Scientist: The target is a c-type cytochrome from Reinekea sp., possibly a single domain: MKFLKFCSVLLTLSWLSLANGAMADNNGEVLYNQYCSVCHGVIGQGDDRWPGLNDTGDMTAPPHNEKGHTWRHSSDDLVKMTLMGYRDPYNATEILTMPAYEGLLTEHQVLSIIEHIKSWWTPDQIENQRKLNQ

The starting binder is a nanobody: QVQLQESGGGLVQAGGSLRLSCAVSGSVSRFDDMDWYRQAPGKQRELVASLNSKTGTLYADSVKGRFTITRDNAKNTVYLQMNSLKPEDTAVYYCHAFDSRLFGPFDSGEYWGQGTQVTVSS

With residues numbered sequentially along each chain, how does it sit?

Colleague: The binder's CDR2 meets the target helix running from Asp124 to Leu132, CDR1 touches the target's Arg72, and CDR3 reaches from its His69 to Arg87. Framework residues also take part. All structures and outcomes here come from computational prediction, not measurement.

Scientist: The binder's Thr55 hydrogen-bonds to Asn128 and rests against Lys131 and Leu132, while its Phe98 lies against His73. Could T55Q+F98Q loosen the predicted grip?

Colleague: Yes, it loosens, so the start remains the parent sequence. The candidate cannot be placed reliably, and either swap could be responsible.

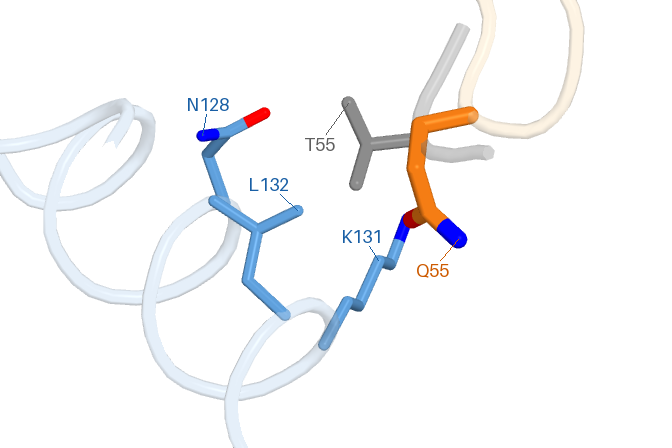
T55Q laid onto the parent's pose near Asn128, Lys131 and Leu132, with old side chains gray, new ones orange and target residues blue. The close-ups each come from a single predicted structure, whose polar contacts are dashed; the text counts only contacts that most of the models share.

Scientist: Gly109 in CDR3 has no lasting target contact. Is G109I expected to bind more strongly or more weakly?

Colleague: More strongly, and it becomes the parent sequence. Isoleucine meets the target's Met81, probably burying hydrophobic surface that glycine cannot reach. The binder's Ser108 also gains contact with Pro89.

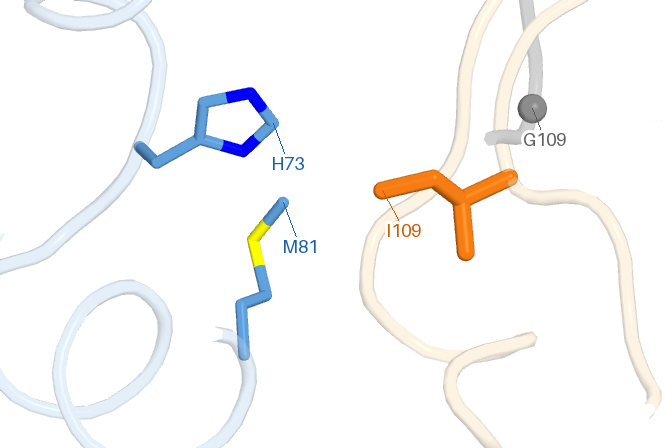
G109I with the target's His73 and Met81.

Scientist: The binder's Asn52 grazes Arg72 and Leu132, and its Ser100 hydrogen-bonds to Asp77. True or false: N52R+S100D weakens predicted binding.

Colleague: True, by a lot, so we drop it. No dependable pose emerges. Each swap may put like charges together: arginine near the target's Arg72, aspartate near its Asp77.

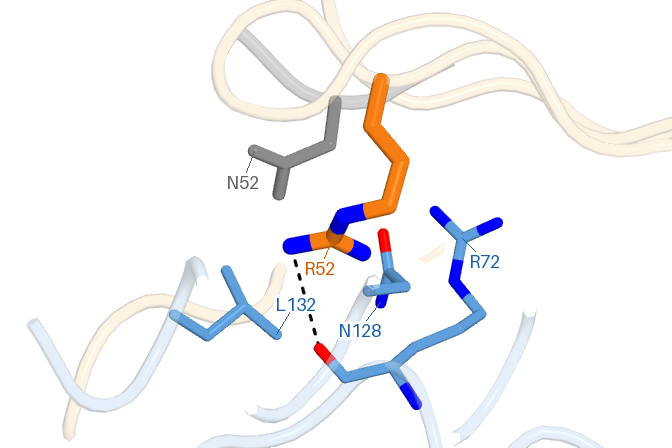
N52R with the target's Arg72, Asn128 and Leu132.

Scientist: The binder's Asp35 forms a salt bridge with Arg72, and its Leu58 leans on Trp71 and Asp124. Is D35G+L58N a predicted gain or loss?

Colleague: Seemingly a wash, so the parent sequence stays. The bridge disappears, but the binder's Tyr37 and His96 now hydrogen-bond to Arg72. Its Asn58 keeps the Trp71 contact and bonds to Asn128. These new bonds may offset the loss.

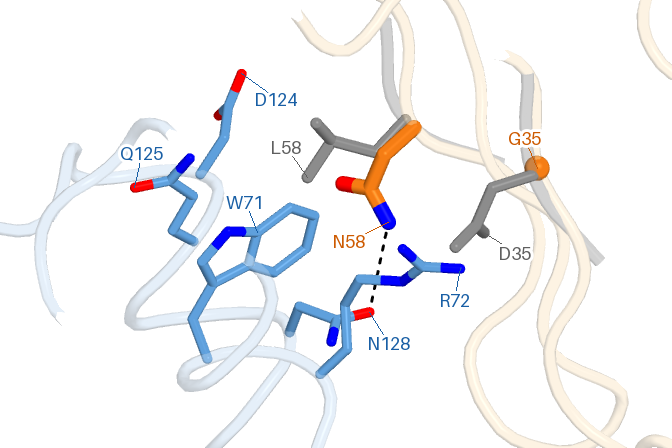
D35G+L58N with the target's Trp71, Arg72, Asp124 and Asn128.

Scientist: Take that same leucine, against Trp71 and Asp124. Which better describes L58W in the predictions, stronger than the parent sequence or weaker?

Colleague: Weaker, and it is set aside. Tryptophan touches Trp71 but loses Asp124, and CDR3 contacts with the target's His69 and Met81 vanish. The bulky ring may disturb how the binder sits.

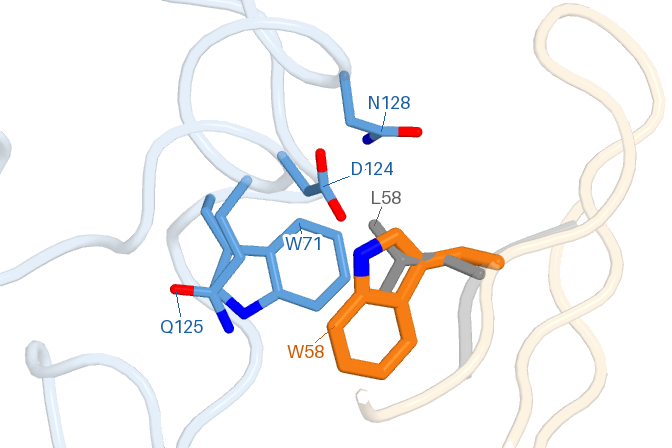
L58W with the target's Trp71, Asp124, Gln125 and Asn128.

Scientist: The binder's Ser50 brushes Trp71 and Arg72, its Phe103 covers Lys80, Met81 and Met84, and its Ser108 touches Pro89. Could S50R+F103I+S108N cost it some modelled grip?

Colleague: Yes, a great deal, so it goes no further. The placement becomes uncertain. Arginine beside the target's Arg72 is one suspect, and losing the aromatic ring is another.

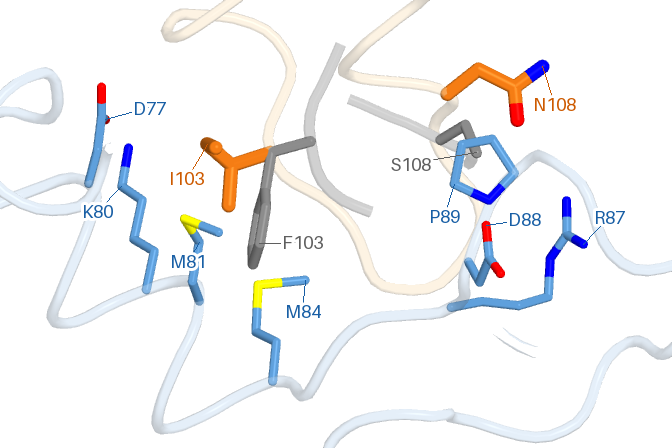
F103I and S108N with the target's Lys80, Met81, Met84 and Pro89.

Scientist: The binder's Lys54 skims Leu132, its Thr55 holds Asn128, Lys131 and Leu132, and its His96 contacts His69. Would K54M+T55Q+H96T be a stronger or weaker predicted binder?

Colleague: Much weaker, with no trustworthy pose, and it is discarded. Both candidates carrying T55Q fare poorly, hinting that glutamine is too long there, though neither isolates it.

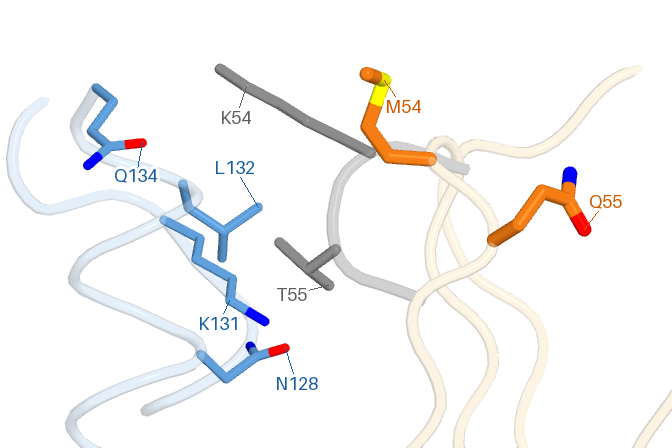
K54M and T55Q laid onto the parent's pose near the target's Asn128, Lys131 and Leu132.

Scientist: The binder's Asp33 makes a salt bridge with Arg72, and its Pro105 shares a backbone hydrogen bond with Arg87. True or false: D33Y+P105G lowers predicted affinity.

Colleague: False, it rises, giving a new parent sequence. The pose shifts. Tyr33 lies along the target's Arg72 and hydrogen-bonds to both its backbone and Asn128, while Gly105 loses the Arg87 bond. The binder's Tyr37 gains a bond to Arg72, and its Lys54 and Thr55 gain bonds to Leu132 and Lys131. Tyrosine's reach across two parts of the target may help, though glycine could contribute.

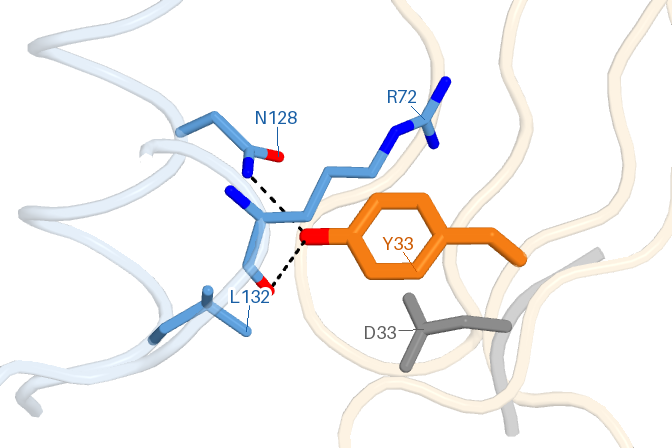
D33Y with the target's Arg72, Asn128 and Leu132.

Scientist: The binder's Asp35 still pairs with Arg72, and its Asn52 just reaches Leu132. Do you expect a gain or a loss from D35E+N52Q?

Colleague: A large predicted loss, so the parent sequence stands. The salt bridge survives and Gln52 makes only glancing contacts, but the binder's Thr55 loses its backbone bond to Lys131. Longer side chains may crowd this area, though the contacts hardly explain so large a drop.

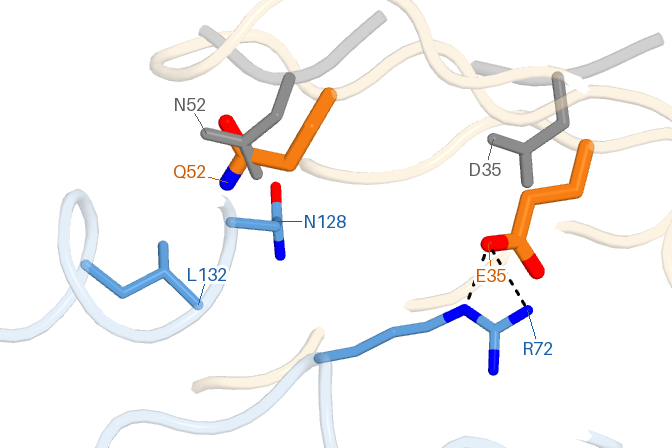
D35E+N52Q with the target's Arg72, Asn128 and Leu132.

Scientist: The binder's Tyr33 links Arg72 and Asn128, its Gly104 grazes Tyr86 and Arg87, and its Phe106 grazes Pro89. Is Y33D+G104R+F106G modelled as stronger or weaker?

Colleague: Weaker, and it is not kept. Asp33 restores its salt bridge, Arg104 brushes Met84, and Gly106 bonds to Gly85 through the backbone. But the pose moves, and the binder's Tyr37 and Thr55 lose their recently gained bonds. That supports tyrosine at 33 without isolating its effect.

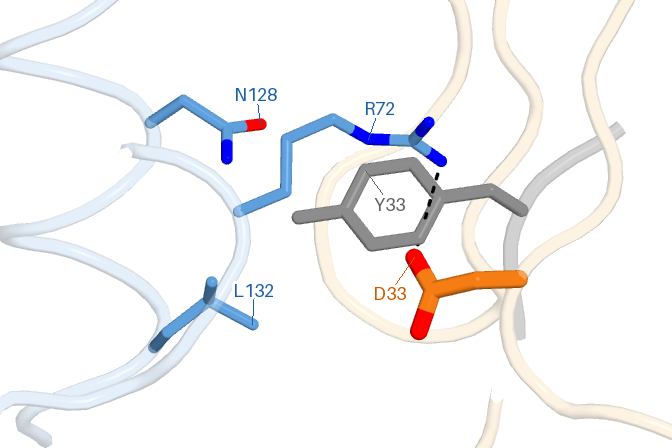
Y33D with the target's Arg72, Asn128 and Leu132.

Scientist: The binder's Thr55 bonds to Asn128 and Lys131 and nestles against Leu132. Could T55D loosen the computed grip?

Colleague: Yes, sharply, so threonine stays. Aspartate makes no lasting contact, the pose shifts, and the binder's Tyr33, Tyr37 and Lys54 lose hydrogen bonds. The site seems to suit a compact, neutral side chain offering both a hydroxyl and a methyl group.

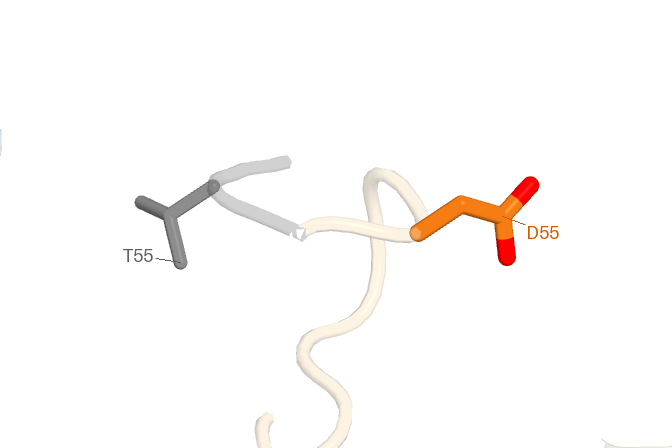
T55D with the old binder laid onto the new pose, and no target residue near enough to draw.

Scientist: The binder's Asp107 and Ser108 lightly touch Pro89, and the serine also brushes Tyr90. Would D107G+S108D be a stronger or weaker candidate in the predictions?

Colleague: Stronger, it seems, and it becomes the parent sequence. Asp108 hydrogen-bonds to the target's His73. Gly107 and Gly105 both make backbone bonds with its Arg87, and Phe106 settles against its Arg87 and Pro89. Glycine's flexibility may let CDR3 follow the target loop, but the swaps share the credit.

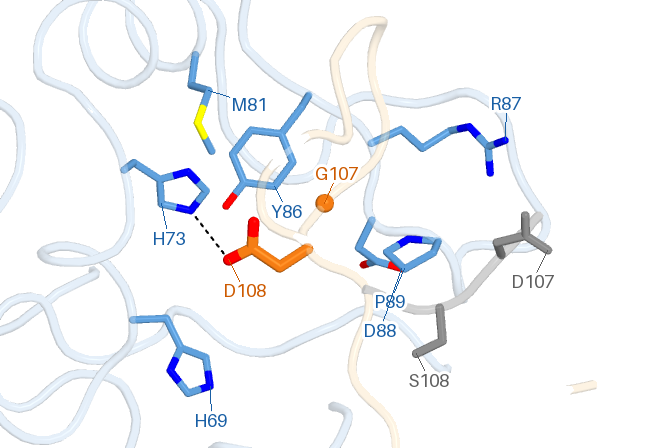
D107G+S108D with the old binder laid onto the new pose, near the target's His73, Arg87 and Pro89.

Scientist: The binder's Lys54 bonds to the backbone of Leu132, and its Phe98 rests against His69 and Arg72. True or false: K54Y+F98L weakens predicted binding.

Colleague: True, so we leave it behind. Both replacements keep their neighbors, and the binder's Asp108 gains contacts with His69. However, Tyr54 lacks lysine's hydrogen bond, and the binder's Gly107 loses its bond to Arg87. Those losses may outweigh the gains.

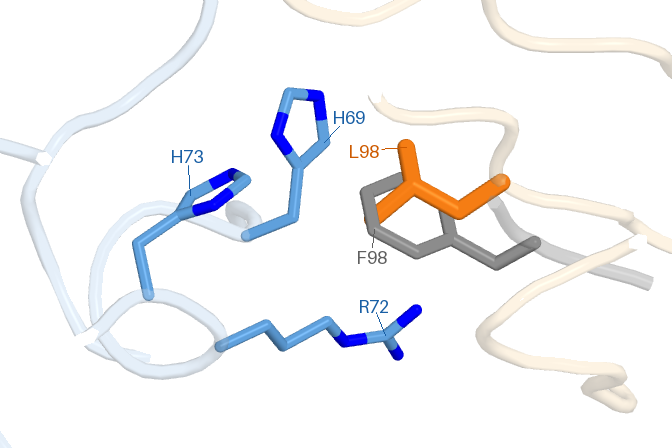
F98L with the target's His69, Arg72 and His73.

Scientist: The binder's Leu58 contacts Trp71, Asp124 and Gln125, its Tyr59 grazes Asp124, and its Phe103 now has no stable partner. Is L58F+Y59F+F103R a predicted gain or loss?

Colleague: A heavy loss, and the parent sequence is unchanged. Phe58 keeps the same neighbors, while Phe59 and Arg103 hold nothing. The binder's Ser50 gains a bond to Arg72, and its Glu110 loses one to His69. This explains little, though it echoes the earlier trouble with an aromatic ring at 58.

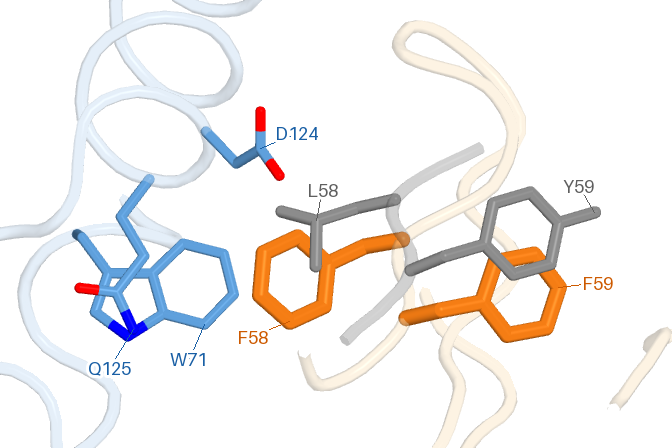
L58F and Y59F with the target's Trp71, Asp124 and Gln125.

Scientist: The binder's Arg101 and Leu102 lack lasting contacts, and its Phe106 lies against Arg87 and Pro89. Is R101G+L102I+F106L modelled as stronger or weaker?

Colleague: Stronger, so it is carried forward. Ile102 fits against the target's Asp77, Lys80 and Met81, Leu106 keeps phenylalanine's partners, and Gly101 stays clear. Covering Met81 again may be the benefit, perhaps helped by a more flexible loop.

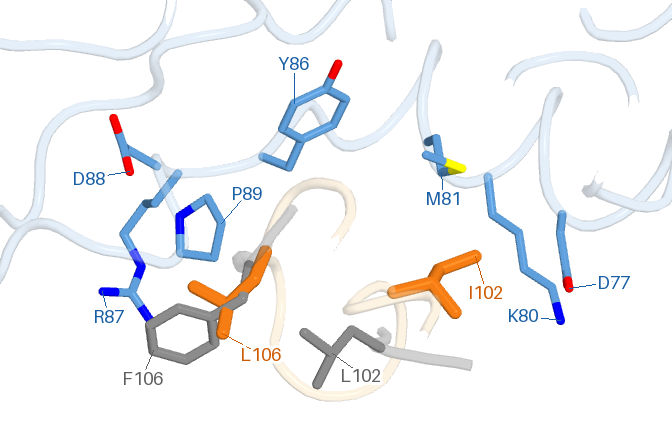
L102I and F106L with the target's Asp77, Lys80, Met81, Arg87 and Pro89.

Scientist: Which design is best overall?

Colleague: That one, carrying D33Y+R101G+L102I+P105G+F106L+D107G+S108D+G109I. It is predicted to bind far better than the start, with a confidently modelled interface.

Final sequence: QVQLQESGGGLVQAGGSLRLSCAVSGSVSRFDYMDWYRQAPGKQRELVASLNSKTGTLYADSVKGRFTITRDNAKNTVYLQMNSLKPEDTAVYYCHAFDSGIFGGLGDIEYWGQGTQVTVSS

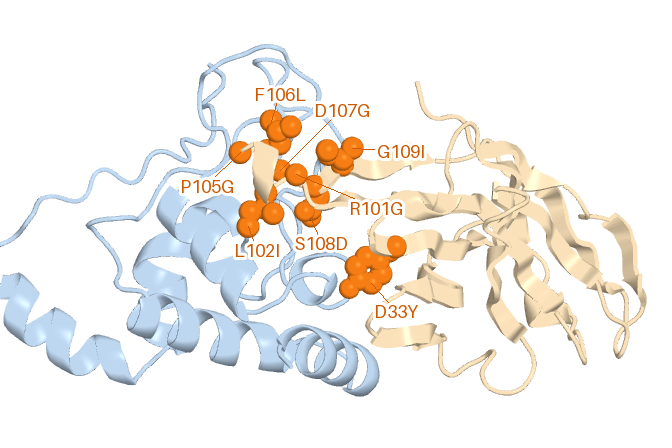
The final complex, with the target pale blue, the binder pale orange and side chains differing from the start as orange spheres.

Scientist: What does this target want from a binder?

Colleague: The predictions favor surrounding the target's Arg72 with the binder's Tyr33, Asp35, Tyr37 and Phe98, combining aromatic contact, hydrogen bonds and a negative charge. Along the target's last helix, they favor Thr55 against Asn128, Lys54 bonding to Leu132, a modest side chain at 58 beside Trp71, and Lys64 paired with Asp124.

In CDR3, they favor aliphatic side chains at 102, 106 and 109 against the target's Met81 and Pro89, glycines at 105 and 107 bonding to its Arg87 backbone, and acidic residues at 108 and 110 for its His73 and His69.

The clearest things to avoid are aspartate at 55 and tryptophan at 58, each tested alone. Longer side chains at 50, 52 and 55, and aspartate at 100, also look unfavorable, though that evidence comes only from combined swaps.